# Substitutions in an antibody Fv designed against a SpoVT-AbrB domain-containing protein

Target, an Actinomycetes SpoVT-AbrB domain-containing protein: MSDRQDDGIVRHGDWIGIGNEFTGVRLRKVFTPQGERLEIEVPKRGYRILLDAMQLEIVAAQDPERFSELFAVQFGSDEEDGN

Starting Fv, numbered sequentially along each chain: VH: EVQLVESGGGLVQPGGSLRLSCAASGLTSDVYKESWVRQAPGKGLEWVSVFAGGDKTANADSVKGRFTISRDNSKNTLYLQMNSLRAEDTAVYYCARDDLLTAEVVWGQGTTVTVSS VL: DIQMTQSPSSLSASVGDRVTITCRASQSIGIVVNWYQQKPGKAPKLLIYAASNLQSGVPSRFSGSGSGTDFTLTISSLQPEDFAIYYCQEDRLGSLTTTFGPGTKVDIK

Computed backbone of the complex, before any changes:
């Protein structure tokens, strides 16, 4: 049972949830006319992205510190409504 | 449908103890936060305590050292052990469950704690 | 610790009016603000999460905006059932704690 702001999704797997004490992320494999994607969603924040296999290879190649840097930039740099 | 039912409220003297329970029912996810939030008569909402993944907990400064949050996963029941109660702890105590995978938030009906001599 | 303030503390408005309530955080918190409605004798009800996302089942006359330190809840056309107290809540990532604002009471004339 999927729906929603579909990006051409024609079918999908089941959601897998991953969480810790701060947040929860759900992900599933989806099929589009352009190929397979991993859908990643953070429902509490409204974040959502579809990644293909090339993008996932890039993710897998990162050092974990890269994500810590991204986290610091998101919380230490700008106000979203500051223009 | 997720439902939360608080119980264990009542009248207690200053310095006494009380244990609140919050029984959860329905289909729930494994990724959540469960909280106690209180509201003194005529006042606003005050966060009290949280139970989160990995058995992590936190308490508001106003109750630190006196209140302990815990959970019995086999019964899907959240607890708040309240010790050394004071008159200012008089409030309606709500439990709330925040499903981090669906953004659903459910609240109980509240249970009233009155601390007076 | 994050302190949350709300303005105004109370207001009265007529059915059909546009109502704006503001919430301010003591430091930048990104977009991690929720808005709750509470009617007398009832538990709070989530209206808006992550500053601007409408919770399922909430009428479209409710909307939220803001980021950083300043956040706004707007009711585009006030209805009689909107008589309530409205609370903002910060729920920032990386902390187990949360803070509610002091509340804004909305009375219908």
């Amino acid at each position: 049972m999927s729906d929603r702001q579909d990006d051409g999704i024609v079918r999908h797997g089941d959601w897998i949830g991953i969480g810790n004490e701060f947040t929860g992320v759900r992900l599933r494999k989806v099929f589009t006319p352009q190929g397979e994607r991993l859908e990643i969603e953070v429902p509490k924040r409204g974040y959502r992205i579809l990644l293909d296999a090339m993008q996932l290879e890039i993710v897998a190649a990162q050092d974990p510190e890269r994500f810590s840097e991204l986290f610091a930039v998101q919380f230490g740099s700008d106000e979203e409504d500051g223009n | 449908e997720v439902q939360l039912v608080e119980s264990g409220g009542g009248l207690v003297q200053p310095g006494g103890s009380l244990r609140l329970s919050c029984a959860a029912s329905g289909l729930t996810s494994d990724v959540y936060k469960e909280s106690w939030v209180r509201q003194a008569p005529g006042k606003g909402l005050e966060w009290v305590s949280v139970f989160a993944g990995g058995d992590k907990t936190a308490n508001a400064d106003s109750v630190k050292g006196r209140f302990t949050i815990s959970r019995d996963n086999s019964k899907n029941t959240l607890y708040l052990q309240m010790n050394s109660l004071r008159a200012e702890d008089t409030a309606v105590y709500y439990c709330a469950r925040d499903d981090l995978l669906t953004a659903e938030v459910v609240w109980g009906q509240g249970t009233t704690v009155t601390v007076s001599s | 610790d994050i302190q949350m303030t709300q303005s105004p503390s109370s207001l009265s408005a007529s059915v059909g009016d546009r109502v704006t309530i503001t919430c301010r955080a003591s430091q930048s918190i990104g977009i991690v603000v929720n808005w709750y409605q509470q009617k007398p004798g009832k538990a709070p009800k989530l209206l808006i999460y992550a500053a601007s996302n409408l919770q399922s089942g909430v009428p479209s006359r409710f909307s939220g905006s803001g980021s950083g330190t300043d956040f706004t809840l707007t009711i585009s056309s006030l209805q009689p059932e909107d008589f309530a107290i409205y609370y903002c809540q910060e729920d920032r990532l990386g902390s187990l704690t949360t803070t509610f604002g002091p509340g804004t009471k909305v009375d219908i004339k």

All structures and outcomes came from computational prediction, not from an assay.

## Round 1

VL I29→F and VL L93→E on the target: a probable improvement in predicted binding. VL I29 had made no stable contact, whereas F29 lay against target F75. VL E93 gave up leucine's contacts with target F22 and T23, kept F71 and F75, and formed a salt bridge with R45. The pose shifted, adding hydrogen bonds from the binder backbone to target R26 and R45. Aromatic packing and charge pairing may both have helped, and both substitutions were carried forward.

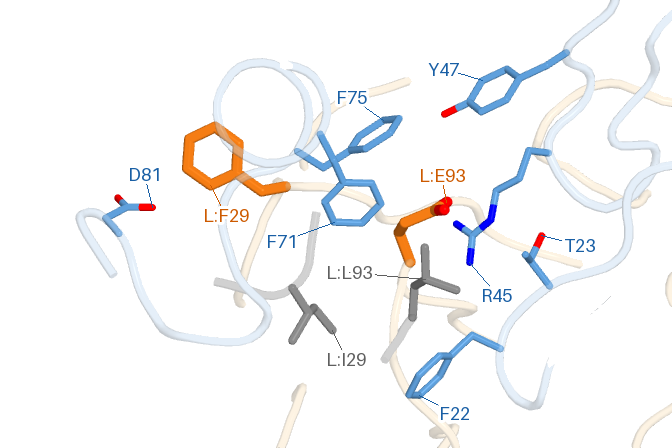
VL L93→E and VL I29→F are shown with old side chains gray, new ones orange, and target residues, including R45, F71 and F75, blue. These views use one predicted model apiece and draw its polar contacts as dashes; the text goes by what most predictions agree on, which may be fewer bonds.

## Round 2

With VH L100→I and VL L96→I, predicted binding came out far weaker than for the running best. VH I100 kept target T23 but lost K44, while VL I96 still met target E21 and F22. Those two residues, however, lost contact with VH A52 and K33, respectively. Branching closer to the backbone may have fitted poorly at either position. The pair was discarded.

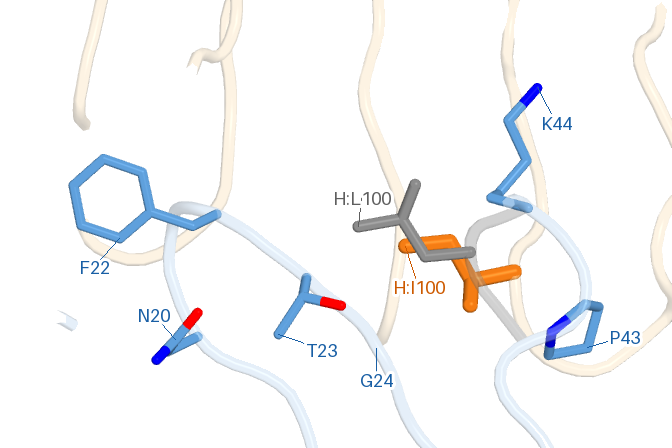
VH L100→I is shown near target T23 and K44.

## Round 3

Checked in silico, VH T102→V with VL L96→H looked like a downgrade and was dropped. VH residue 102 still only grazed the target, and VL H96 retained target E21 and F22, but the binder's backbone hydrogen bonds gained in round 1 disappeared. Polar histidine may have suited target F22 less well than leucine, although its effect was not isolated.

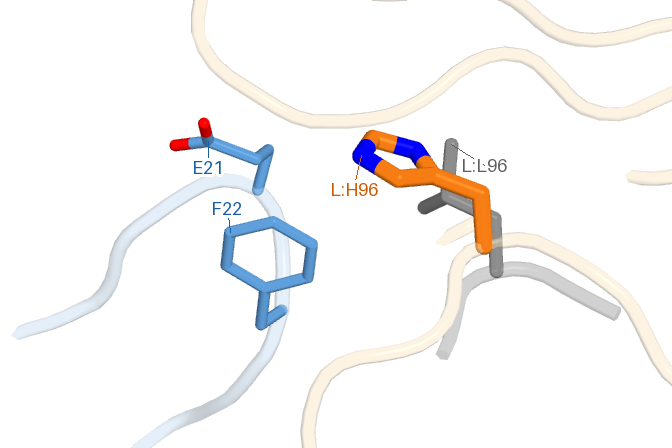
VL L96→H is shown beside target E21 and F22.

## Round 4

Computationally, the binder carrying VH L101→Y and VL Y49→W bound very unfavorably compared with the running best. VH Y101 kept target G17, G24 and V25 and hydrogen-bonded to the I18 backbone. VL W49 covered target K44 through G46, where tyrosine had only brushed P43. Meanwhile, VH K33 lost target F22, VH L100 lost target K44, and VL G30 lost its bond to target R45. The larger rings may have displaced more useful interactions; neither was kept.

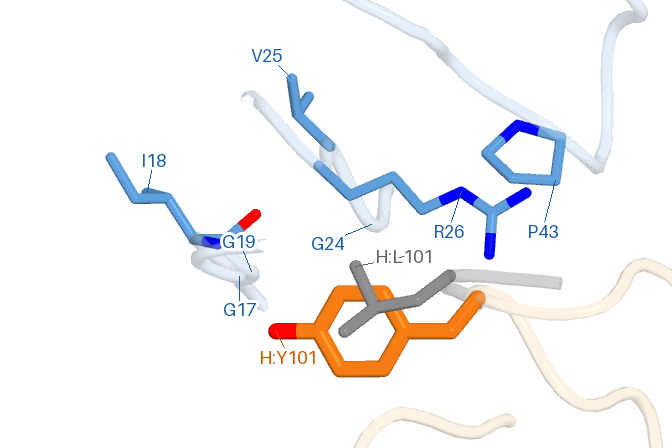
VH L101→Y is shown among target G17, I18, G24 and V25.

## Round 5

The VH V31→Q, VH K56→H and VL S95→I form of the binder was predicted to grip the target about as tightly as the running best. VH Q31 met target G19 more fully, VH H56 preserved contact with target E21, and VL I95 stayed peripheral. VH L100 lost target K44, possibly offsetting any gain. The running best stood.

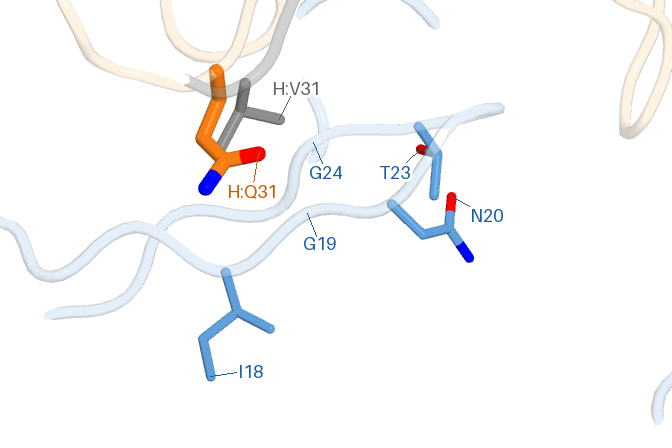
VH V31→Q is shown near target G19, T23 and G24.

## Round 6

VH G53→L and VL N53→R on the target: a probable improvement in modelled binding. Where glycine had offered no side chain, VH L53 rested against target G19 and N20. VL R53 turned a marginal contact with target G46 into packing and a hydrogen bond to its backbone. Both apparently extended the interface without costing existing contacts, and both were carried forward.

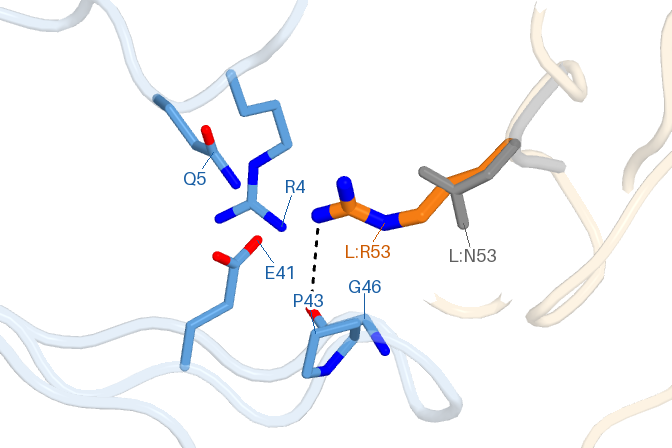
VL N53→R is shown near target E41, P43 and G46.

## Round 7

With VH L53→Q, VL F29→I and VL E93→S, computed binding came out weaker than for the running best. VH Q53 hydrogen-bonded to the target G19 backbone, but VL I29 lost target F75 and G76. VL S93 replaced the salt bridge to target R45 with a hydrogen bond and lost Y47, F71 and F75. The VL losses offered the likeliest explanation, and the set was discarded.

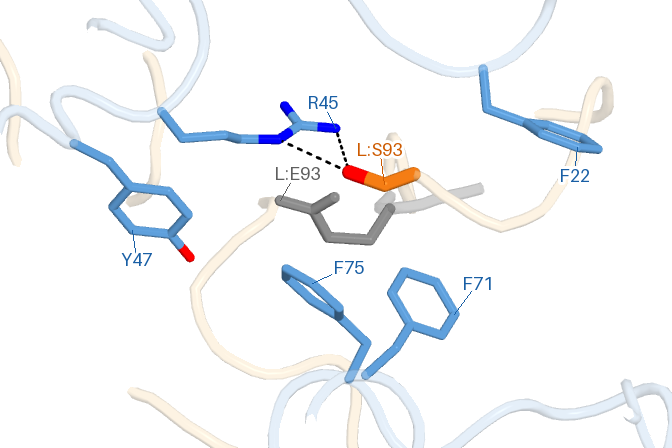
VL E93→S is shown with target R45, Y47, F71 and F75.

## Round 8

Checked in silico, VH K33→S with VL R92→Y looked like a wash. VH S33 lost lysine's packing and hydrogen bond with target F22, and VL Y92 lost a backbone hydrogen bond to target R45. These interactions therefore seemed dispensable, but neither substitution was adopted.

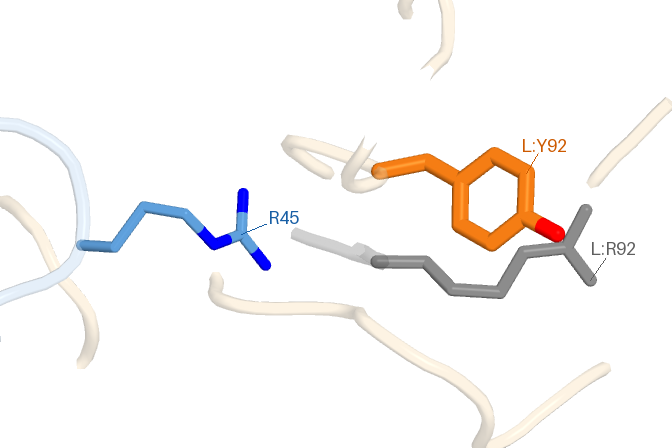
VL R92→Y is shown beside target R45.

## Round 9

Computationally, the binder carrying VH L101→G and VL Y49→T bound unfavorably compared with the running best. VH G101 kept its backbone hydrogen bond to target R26 but no longer covered G17, G24 and V25, and new contacts from VH V31 and L100 apparently did not compensate. VL T49, like tyrosine, only skimmed target P43, while VL R53 lost its bond to target G46. The pair was dropped.

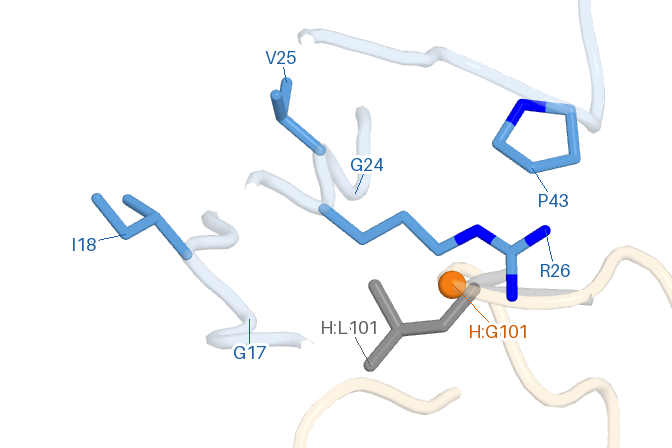
VH L101→G is shown with target G17, G24, V25 and R26.

## Round 10

The VH V105→T, VL R53→K and VL R92→M form was predicted to grip the target about as tightly as the running best, which was retained. VH residue 105 stayed at the fringe of target K44. VL K53 and M92 lost hydrogen bonds to target G46 and R45, respectively. This tolerance suggested, without proving, that round 6 owed more to VH L53 than to VL R53.

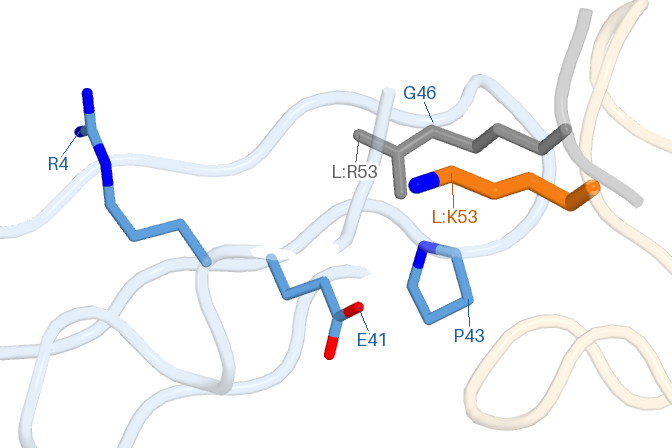
VL R53→K is shown near target E41, P43 and G46.

## Round 11

VH S29→H, VH K33→T and VH E34→M on the target: a probable improvement in computed binding. VH residues 29 and 34 made no stable target contact before or after, and T33 gave up target F22, so direct contacts did not explain the gain. An indirect effect was plausible, since VL D91 gained a salt bridge with target K44 and VL Y49 settled against target P43. All three were carried forward.

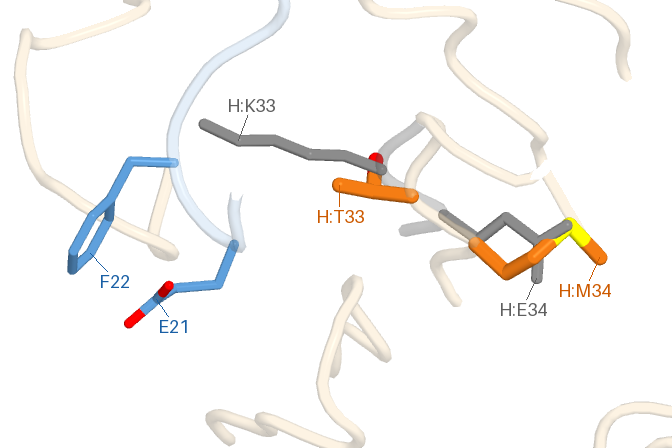
VH K33→T and VH E34→M are shown with target E21 and F22.

## Round 12

With VL I31→L and VL Q55→A, predicted binding came out about equal to the running best. Either side chain at VL 31 only brushed target R45, and VL 55 made no stable contact, consistent with minor roles for both. Neither substitution was kept.

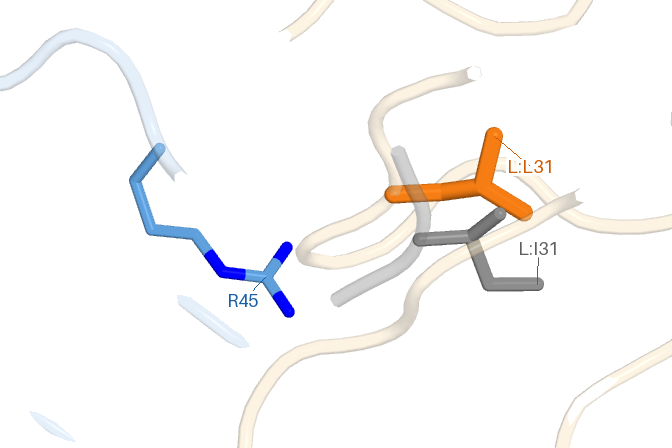
VL I31→L is shown beside target R45.

## Round 13

Checked in silico, VL V32→T with VL D91→P looked like a downgrade and was discarded. VL T32 engaged target R45 more closely than valine had. VL P91 preserved the backbone hydrogen bond to target R45 but lost the salt bridges to K44 and R45. Removing a carboxylate from this basic patch was the probable cause, although proline may also have constrained the loop.

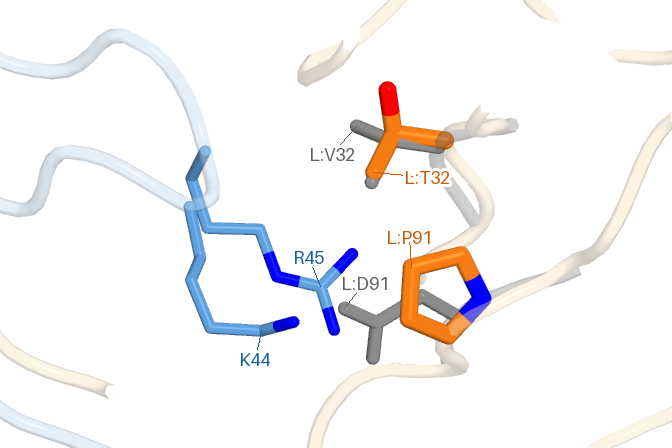
VL D91→P and VL V32→T are shown with target K44 and R45.

## Round 14

Computationally, the binder carrying VH L53→Y and VL F29→L bound unfavorably compared with the running best. VH Y53 retained target G19 and N20. VL F29 had lain along target F75, G76 and S77, a stretch that leucine scarcely reached. Loss of the ring was the more evident explanation, though tyrosine's bulk may have contributed. Neither substitution was retained.

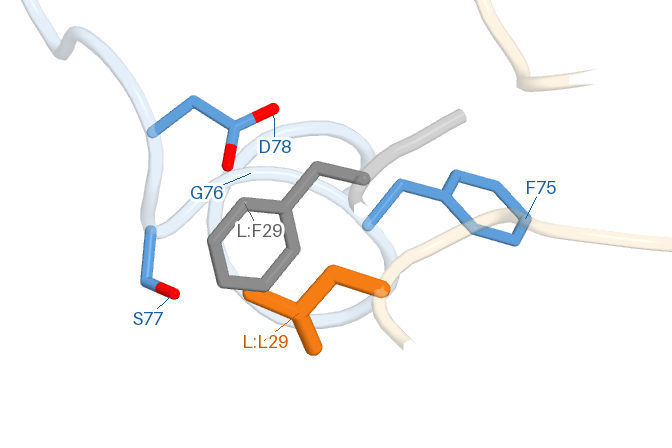
VL F29→L is shown with target F75 through D78.

## Round 15

The VH K56→R, VL I31→L and VL A50→E form was predicted to grip the target far less tightly and was dropped. VH R56 and VL E50 added salt bridges to their existing target partners, E21 and R45, respectively. However, VL L31 drifted from target R45, VL G30 lost its bond to that residue, and VL Y49 lost target P43. Since VL I31→L had been tolerated in round 12, suspicion fell on the other two; glutamate may have crowded an arginine already paired with VL D91 and E93.

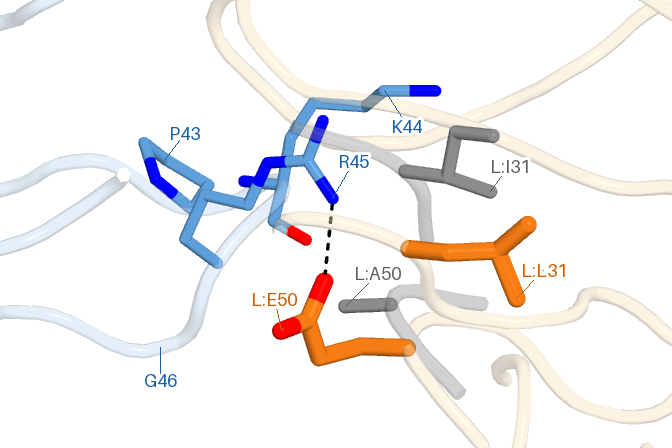
VL A50→E and VL I31→L are shown with target P43 through G46.

## Round 16

VL F29→I and VL Q55→A on the target: a probable impairment of predicted binding. VL I29 lost target F75, G76 and S77, and neighboring VL G30 lost its bond to target R45. VL A55 made no stable contact and had been tolerated in round 12, which pointed to the missing phenylalanine. Neither substitution was kept.

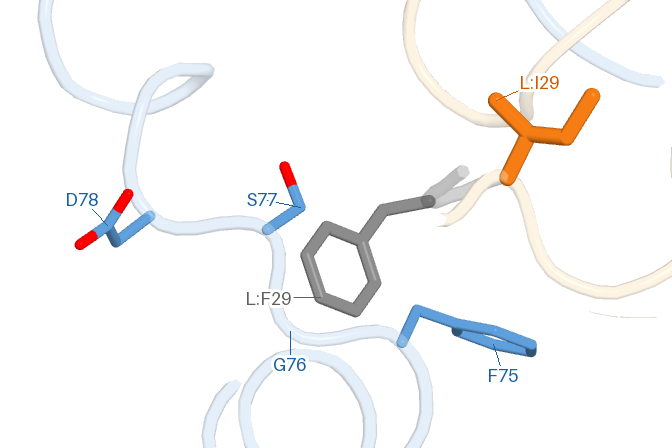
VL F29→I is shown with target F75 through D78.

## Overall best design and target preferences

The best design emerged in round 11 and was predicted to bind far better than the start. It carried VH S29→H, K33→T, E34→M and G53→L, with VL I29→F, N53→R and L93→E.

Final sequence: VH: EVQLVESGGGLVQPGGSLRLSCAASGLTHDVYTMSWVRQAPGKGLEWVSVFALGDKTANADSVKGRFTISRDNSKNTLYLQMNSLRAEDTAVYYCARDDLLTAEVVWGQGTTVTVSS VL: DIQMTQSPSSLSASVGDRVTITCRASQSFGIVVNWYQQKPGKAPKLLIYAASRLQSGVPSRFSGSGSGTDFTLTISSLQPEDFAIYYCQEDREGSLTTTFGPGTKVDIK

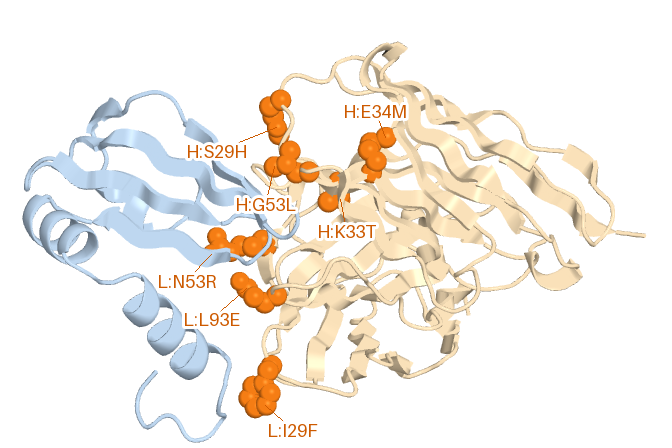
The final complex is shown with the target pale blue, the binder pale orange, and side chains differing from the start as orange spheres.

The predictions favored acidic side chains at VH 98, VL 91 and VL 93 around target K44 and R45, and phenylalanine at VL 29 against target F75 through S77. They also favored designs with leucine at VH 53, 100 and 101 and VL 96, covering the glycine-rich target segment from G17 to V25. VH H29, T33 and M34 were favored as a group, whereas VL 53 and 92 tolerated change.

The predictions disfavored designs that put aliphatic residues at VL 29, removed the VL 91 or 93 carboxylate, replaced those leucines, or placed glutamate at VL 50. Because substitutions always came in groups, these preferences remained inferences. Added bulk or new salt bridges did not ensure better predicted binding when established contacts were lost.